# A helical minibinder on a surface of strands and loops

A binder for the DUF2187 domain-containing protein from Eubacterium faces a chemically mixed site, where aromatic and aliphatic side chains lie among hydroxyls, amides and exposed backbone. Covering nonpolar surface can pay, but polar groups stripped of water need new hydrogen-bond partners. An 83-residue helical minibinder must meet both demands with one fold.

The target sequence is: MTMTEFDKLKIGDEVVLNGHCKRNAGVHCTVISIDGFNRTVDIQTVNNEPIYISCGNKTGIKTIWNTFSYQSINLA

The starting binder is: SSALLRAIIEEVKKNYDEEFGDAIMILQYLQSSLEELGIPLPPQIEAALLRAAREGKSVEEVIEILERLMEEIEKEEAAAANN

The two are predicted to dock like this:
Amino acid sequence: MTMTEFDKLKIGDEVVLNGHCKRNAGVHCTVISIDGFNRTVDIQTVNNEPIYISCGNKTGIKTIWNTFSYQSINLA
Amino acid sequence: SSALLRAIIEEVKKNYDEEFGDAIMILQYLQSSLEELGIPLPPQIEAALLRAAREGKSVEEVIEILERLMEEIEKEEAAAANN
């Protein structure tokens, strides 16, 4: 979303992960907190399932992902 | 040494267009990977990623920033080893 759209976002709004991160594109989430300075949101998926990063194969780490920049979300 | 940090950053560069949509995703990946290894994230990298997120930098721009910071860290490490 744009910076202007983000500035209107509210806790409880539904957002969708966009194609900016191809792996997670189309995942629906609820906004649970907003950082207005960094323009980031903490999200929870609508089914409470975690989002993982799968690239990290060198260490084998699965990272649970719950914070996104305005760049990676759209209004649902 | 910074070799493990370099290896993690190379993994980001390899996969950024499929796995990382912004600087915050990259920051969380680095924090998690380094925590698993018991290695602190250099504060200059954390600060640069937060700034890049606020400024709306592309992932490609973030990769360039990370590479420059790693080169500086490696240069200082090499200089210390030559004392």

Every structure here, and every gain, loss or tie, is a computational estimate rather than a measurement. Each mutant is built on the reference, the best design so far, and compared with it. Residues belong to the binder unless labeled as the target's.

## The rim and the second helix

At the start, the loop after the binder's first helix meets target H20, R23 and S54. The second helix lies across target T40, C55 and W65, while the third helix and following loop reach target F37, N38 and Q71.

The first mutant is E11D/G56M/K57R. In the first helix, E11 grazes target G56, N57 and K58, while loop residues G56 and K57 hydrogen-bond through their backbones to target Q71. The calculation disfavors the mutant and finds no reliable pose. Glycine allows backbone angles that methionine resists, so loop strain is one possible cause.

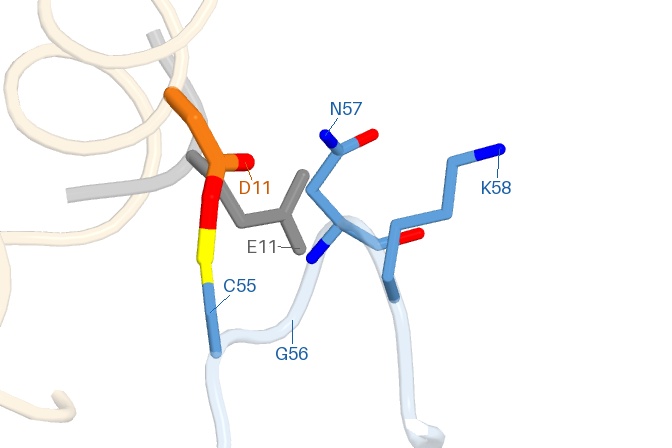
E11D beside target C55, G56, N57 and K58, with the old side chain gray, the new one orange and target residues blue. Here and below, any dashes link polar atoms that lie close in one sampled model; only those that persist from model to model count as bonds in the text.

L37V shortens a second-helix residue that has no stable contact with the target. The calculation is indifferent, and the reference stands. Valine makes no contact either. Q28 gains packing on target I53, while E18, E19 and F20 each give up an interaction, with little net effect.

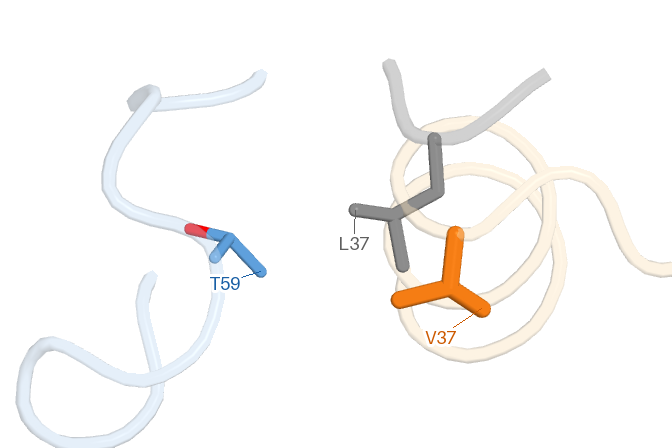
L37V near target T59.

I24M/I26Q/G56L changes two second-helix residues and the loop glycine. I24 rests on target T40 and T67, I26 has no lasting contact, and G56 bonds to target Q71. This combination is strongly disfavored by the calculation, and no dependable complex emerges. Flexible methionine may fit the threonines less snugly than branched isoleucine, or leucine may distort the loop.

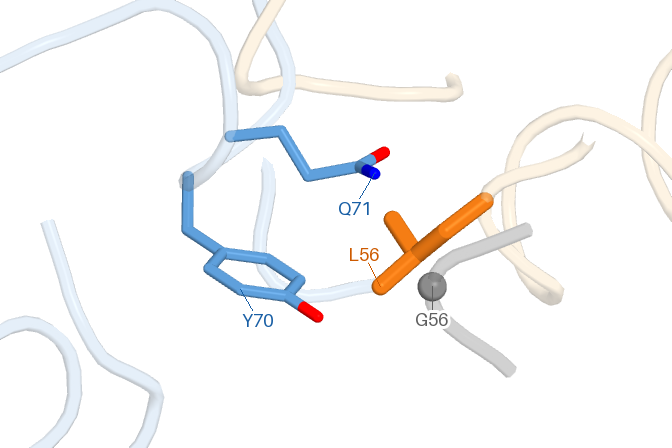
G56L laid onto the reference pose, beside target Y70 and Q71.

I24S/R54Y/G56R alters the same isoleucine and glycine, along with third-helix R54, which packs against target F37 and N38. The calculation disfavors it by a wide margin and cannot place it confidently. Serine offers little nonpolar surface, and tyrosine lacks arginine's flexibility and charge, so several explanations remain open.

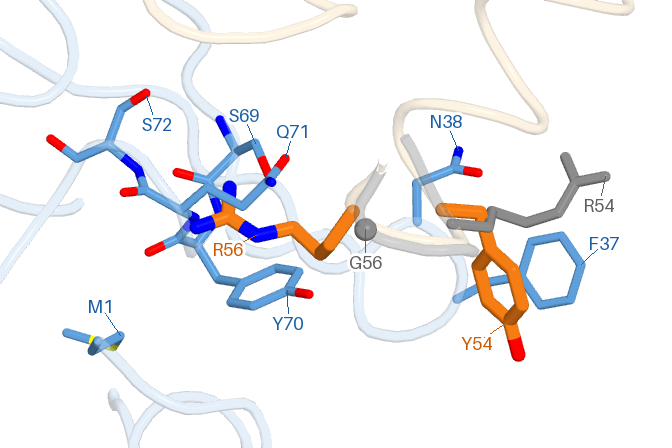
G56R and R54Y laid onto the reference pose, near target F37, N38, Y70 and Q71.

In A7D/M25V/Q28F, first-helix A7 has no steady partner. On the second helix, M25 covers target C21, W65 and F68, and Q28 lies on target W65 and hydrogen-bonds to target T67. The calculated result is about even, so the reference is retained. D7 stays clear, V25 packs on target I53 and F68, and F28 on target I53 and T63. D22 gains a bond to target S69, while E19, F20 and Y29 lose contacts. The surface seems to accept different packing arrangements without preferring this one.

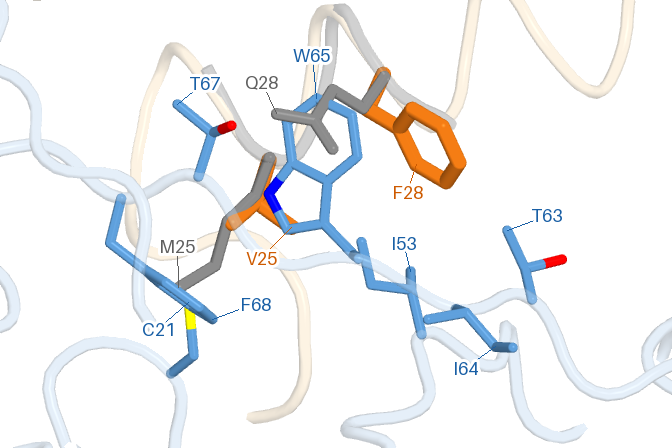
M25V and Q28F among target C21, I53, T63, W65, T67 and F68.

## The loop between the first two helices

D17M/F20D/G56A pairs two changes in this loop with another at the glycine bonded to target Q71. D17 only brushes target K22, whereas F20 packs on target I53 and C55. The mutant is disfavored by the calculation, with its pose unresolved. Aspartate is probably a poor partner for that nonpolar patch. Every mutant replacing G56 has also lost ground, though always with other substitutions present.

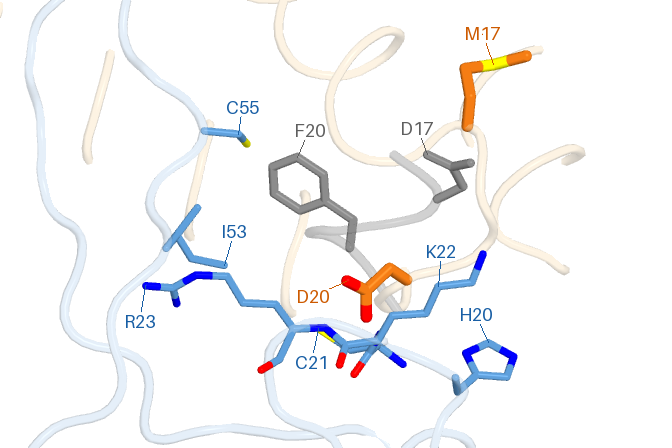
F20D and D17M laid onto the reference pose, near target K22, R23, I53 and C55.

Next comes E19D/I24T/L50Q. E19 forms a salt bridge with target R23 and hydrogen-bonds to target S54, I24 sits on the target threonines, and third-helix L50 skims target N38. The calculation disfavors the set and yields no trustworthy pose. Aspartate keeps the charge but may lack the reach, and threonine would reduce the nonpolar cover at position 24.

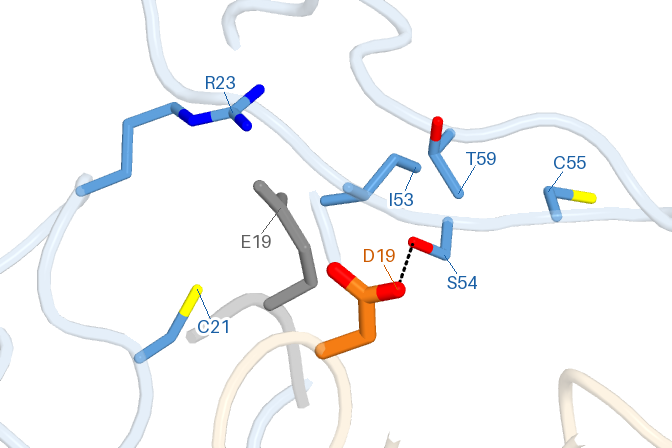
E19D near target R23, I53, S54 and C55.

G21D/D22Y/A53V replaces G21, whose backbone bonds to target H20, and D22, which bonds to target S72 and the backbone of target S69. Third-helix A53 lightly touches target N38 and Y70. This mutant is disfavored, and its placement is uncertain. The loop may need glycine's flexibility or aspartate's compact hydrogen-bond acceptor, although valine could also be responsible.

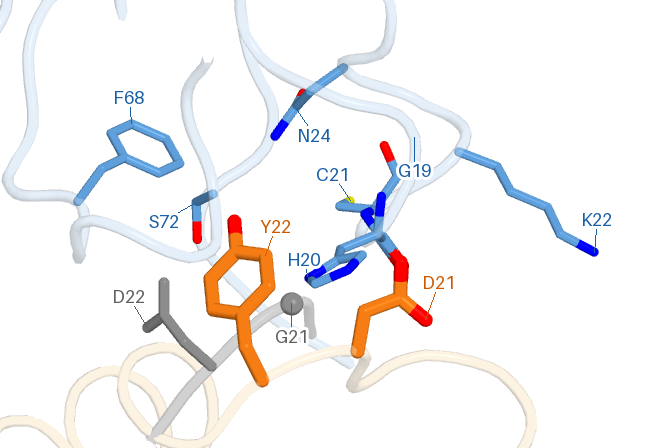
D22Y and G21D near target H20, C21, F68 and S72.

E11L/D17S/D22L changes the same serine-binding aspartate, plus E11 and D17, which graze the target near K58 and K22 respectively. The calculation again disfavors the mutant, leaving no convincing pose. A leucine side chain cannot hydrogen-bond, which suggests that position 22 needs its carboxylate, but the loss of all three negative charges may matter too.

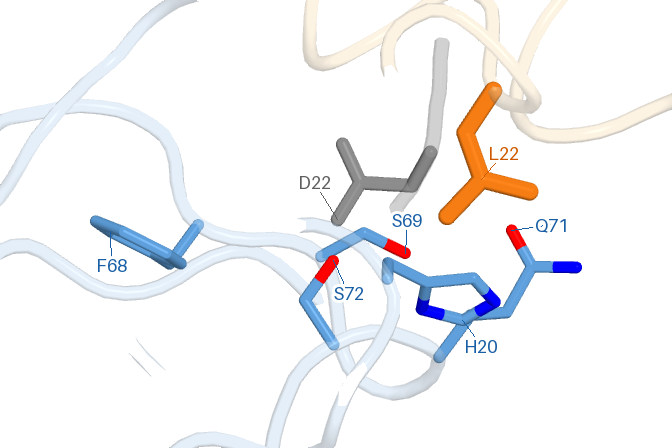
D22L beside target H20, F68, S69, Q71 and S72.

## Around target N38, S69 and F68

A53N puts an amide in place of the third-helix methyl group that just reaches target N38 and Y70. It is strongly favored by the calculation and becomes the reference. N53 hydrogen-bonds to the backbone of target N38 and to target S69, while its own backbone bonds to target Y70. Elsewhere, R54 gains a bond to target N38, S32 bonds to target T63, and I24 packs on target S69, as E18, D22 and Y29 each lose an interaction.

Because the substitution stands alone, it earns the credit. A short amide that both donates and accepts hydrogen bonds appears well suited to bridging polar groups that alanine leaves unpaired.

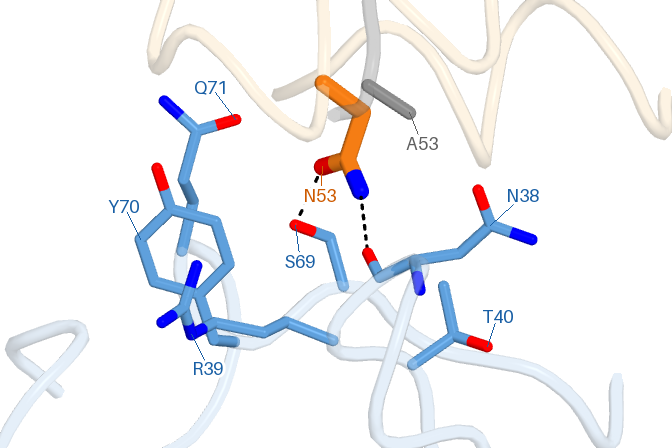
A53N among target N38, T40, S69, Y70 and Q71.

E19Q/D22Y/Y29F is built on this new reference, where E19 rests on target S54, D22 packs on target S69 and Q71 and bonds to target S72, and Y29 covers target I53 and C55. The calculation strongly disfavors it and settles on no reliable pose. All three mutants with a bulkier, uncharged residue at position 22 have now fared poorly, making tyrosine a plausible but unisolated cause.

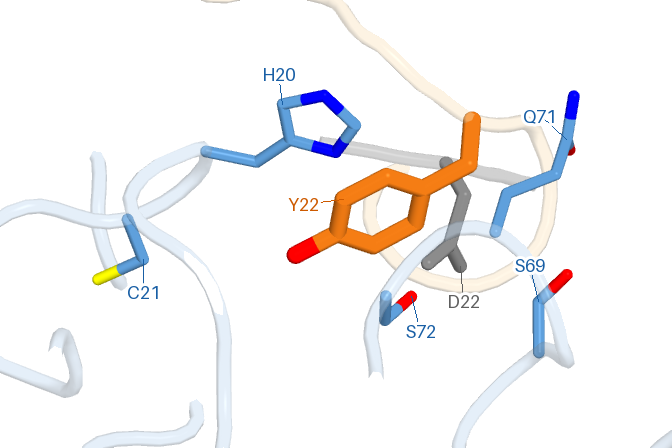
D22Y near target H20, S69, Q71 and S72.

M25D/E36Q/I39M changes M25, which packs on target C21, W65 and F68, and E36, farther along the second helix against target I61. Loop residue I39 has no persistent contact. Favored by the calculation, all three substitutions are carried forward. D25 merely brushes target S72, and neither Q36 nor M39 holds a contact. Q28 gains a bond to target N66, but N15 and F20 lose their packing on target C55, and F20 also leaves target I53. These contacts do not explain the gain, although they suggest that methionine's packing is dispensable.

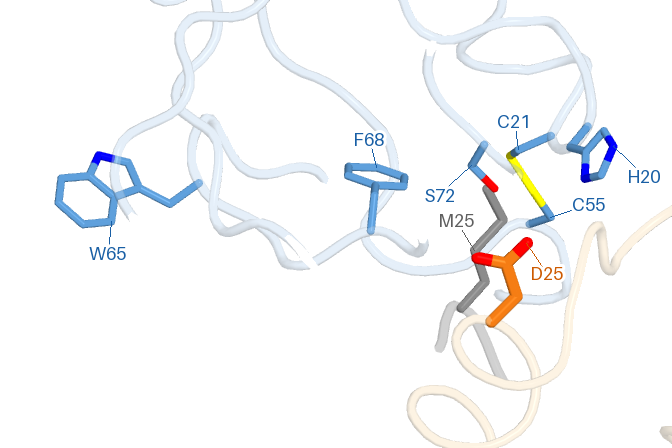
M25D near target C21, W65, F68 and S72.

## The faces of the second and third helices

In Q28H/R54H/E55D, the outgoing Q28 bonds to target N66 and the backbone of target T67. R54 packs on target F37 and N38 and bonds to the latter, while its neighbor E55 grazes target M3. The mutant is heavily disfavored by the calculation. H28 packs on target W65 and T67 without the hydrogen bonds. H54 only skims target M3, F37, R39 and Y70, and D55 skims target M3 and Y70. Histidine probably cannot match arginine's reach, and the lost bonds at position 28 may add to the cost.

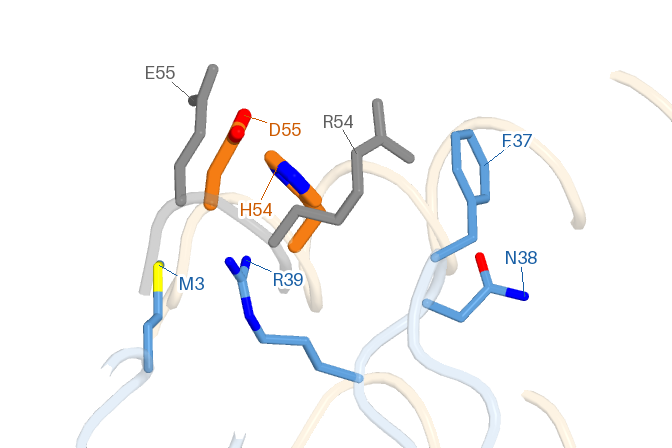
R54H and E55D near target M3, F37, N38 and R39.

L50V/N53H/E55D lies wholly in the third helix. L50 and E55 make glancing contact with target N38 and M3 respectively, while N53 now bonds to target S69, Q71 and the backbone of target N38. The calculation disfavors this mutant sharply, giving no credible pose. Histidine can donate and accept hydrogen bonds, but its larger ring may not fit the amide's geometry. Valine and aspartate may also weaken the helix.

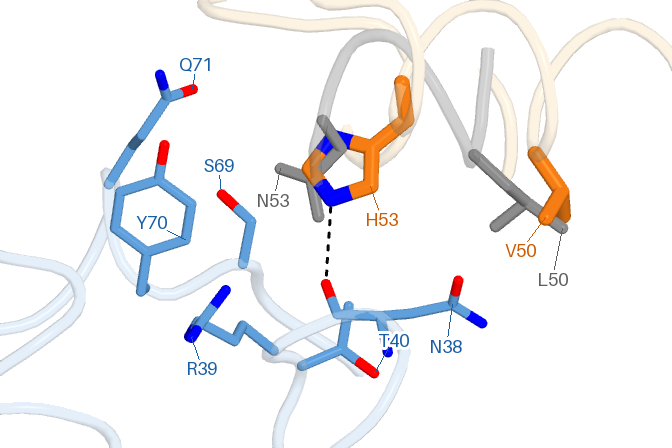
N53H and L50V near target N38, T40, S69 and Q71.

Q28N/Y29F/S32N reworks one face of the second helix. Q28 bonds to target N66 and T67, Y29 now only grazes target S54, G56 and N57, and S32 has no steady partner. The calculation favors the mutant, which becomes the reference. N28 keeps the bond to the backbone of target T67, F29 packs on target S54, C55 and G56, and N32 on target C55 and I61. S33 gains a bond to the backbone of target C55, and L50 packs on target N38.

Together, the substitutions seem to seat the helix closer to the target's C55 loop. Y29F also appeared in a strongly disfavored mutant, so it cannot be credited alone.

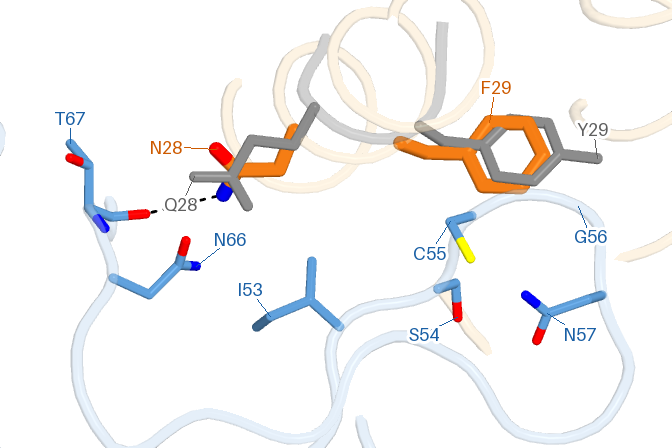
Y29F and Q28N near target S54, C55, G56, N66 and T67.

## The margins of the interface

E10D/L27W/E55T changes E10 and L27, which have no stable contacts from the first and second helices, and E55, which grazes target M3. The calculation shows essentially no preference, and the reference is kept. D10 stays clear, T55 still grazes target M3, and W27 packs on target T67. Added contact evidently need not bring a net gain.

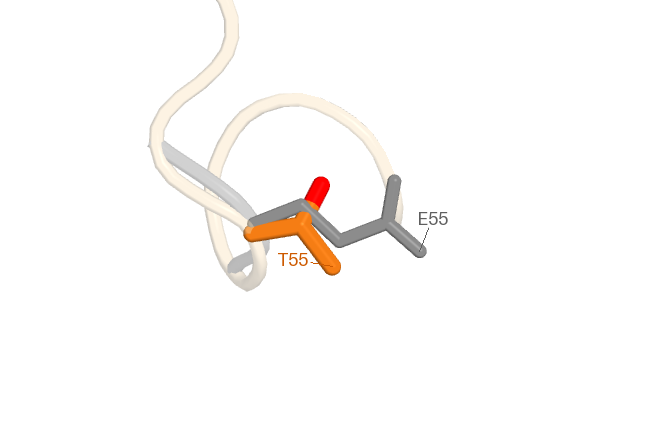
E55T, with no target residue close enough to be drawn.

V59F enlarges a fourth-helix residue with no lasting target contact. It is disfavored by the calculation and set aside. F59 finds no partner either, but D22 loses its packing on target S69, and the S33 bond shifts from the backbone of target C55 to that of target G56. The ring may disturb the binder's own packing and so move the interface indirectly.

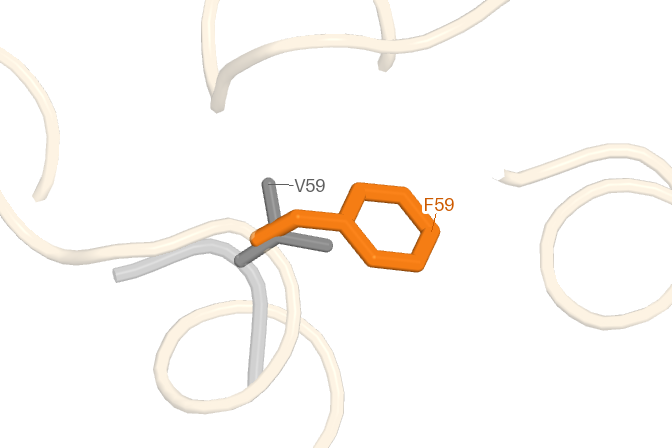
V59F, with no target residue near enough to appear.

## What the site asks of a binder

The best design combines A53N, M25D/E36Q/I39M and Q28N/Y29F/S32N. The calculation strongly favors it over the start and predicts its interface with confidence.

Its sequence is: SSALLRAIIEEVKKNYDEEFGDAIDILNFLQNSLEQLGMPLPPQIEAALLRANREGKSVEEVIEILERLMEEIEKEEAAAANN

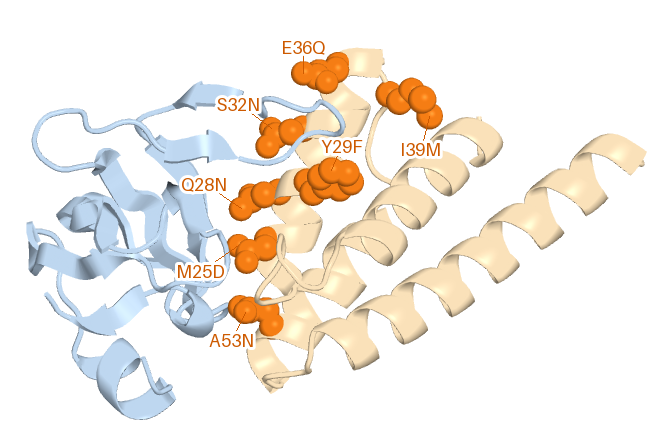
The final complex, with the target pale blue, the binder pale orange and side chains that differ from the start as orange spheres.

The predictions most clearly favor a short amide at position 53, linking target N38, S69 and Q71. Beside it, they favor keeping the long R54 against target F37 and N38, with L50 in support. On the second helix, the preferred set is branched, nonpolar I24 on target T40, F68 and S69, amide N28 at the backbone of target T67, and aromatic F29 with small polar N32 and S33 around target C55. In the loop, acidic E19 and D22 bond to target S54 and S72. Position 25 needs no large hydrophobic group.

The predictions argue against bulk at position 59. They also discourage replacing G56 or I24, putting large uncharged residues at position 22, or using histidine at 53 or 54, although these warnings rest on combined substitutions. Overall, they favor well-placed hydrogen bonds and close local packing over simply adding nonpolar surface.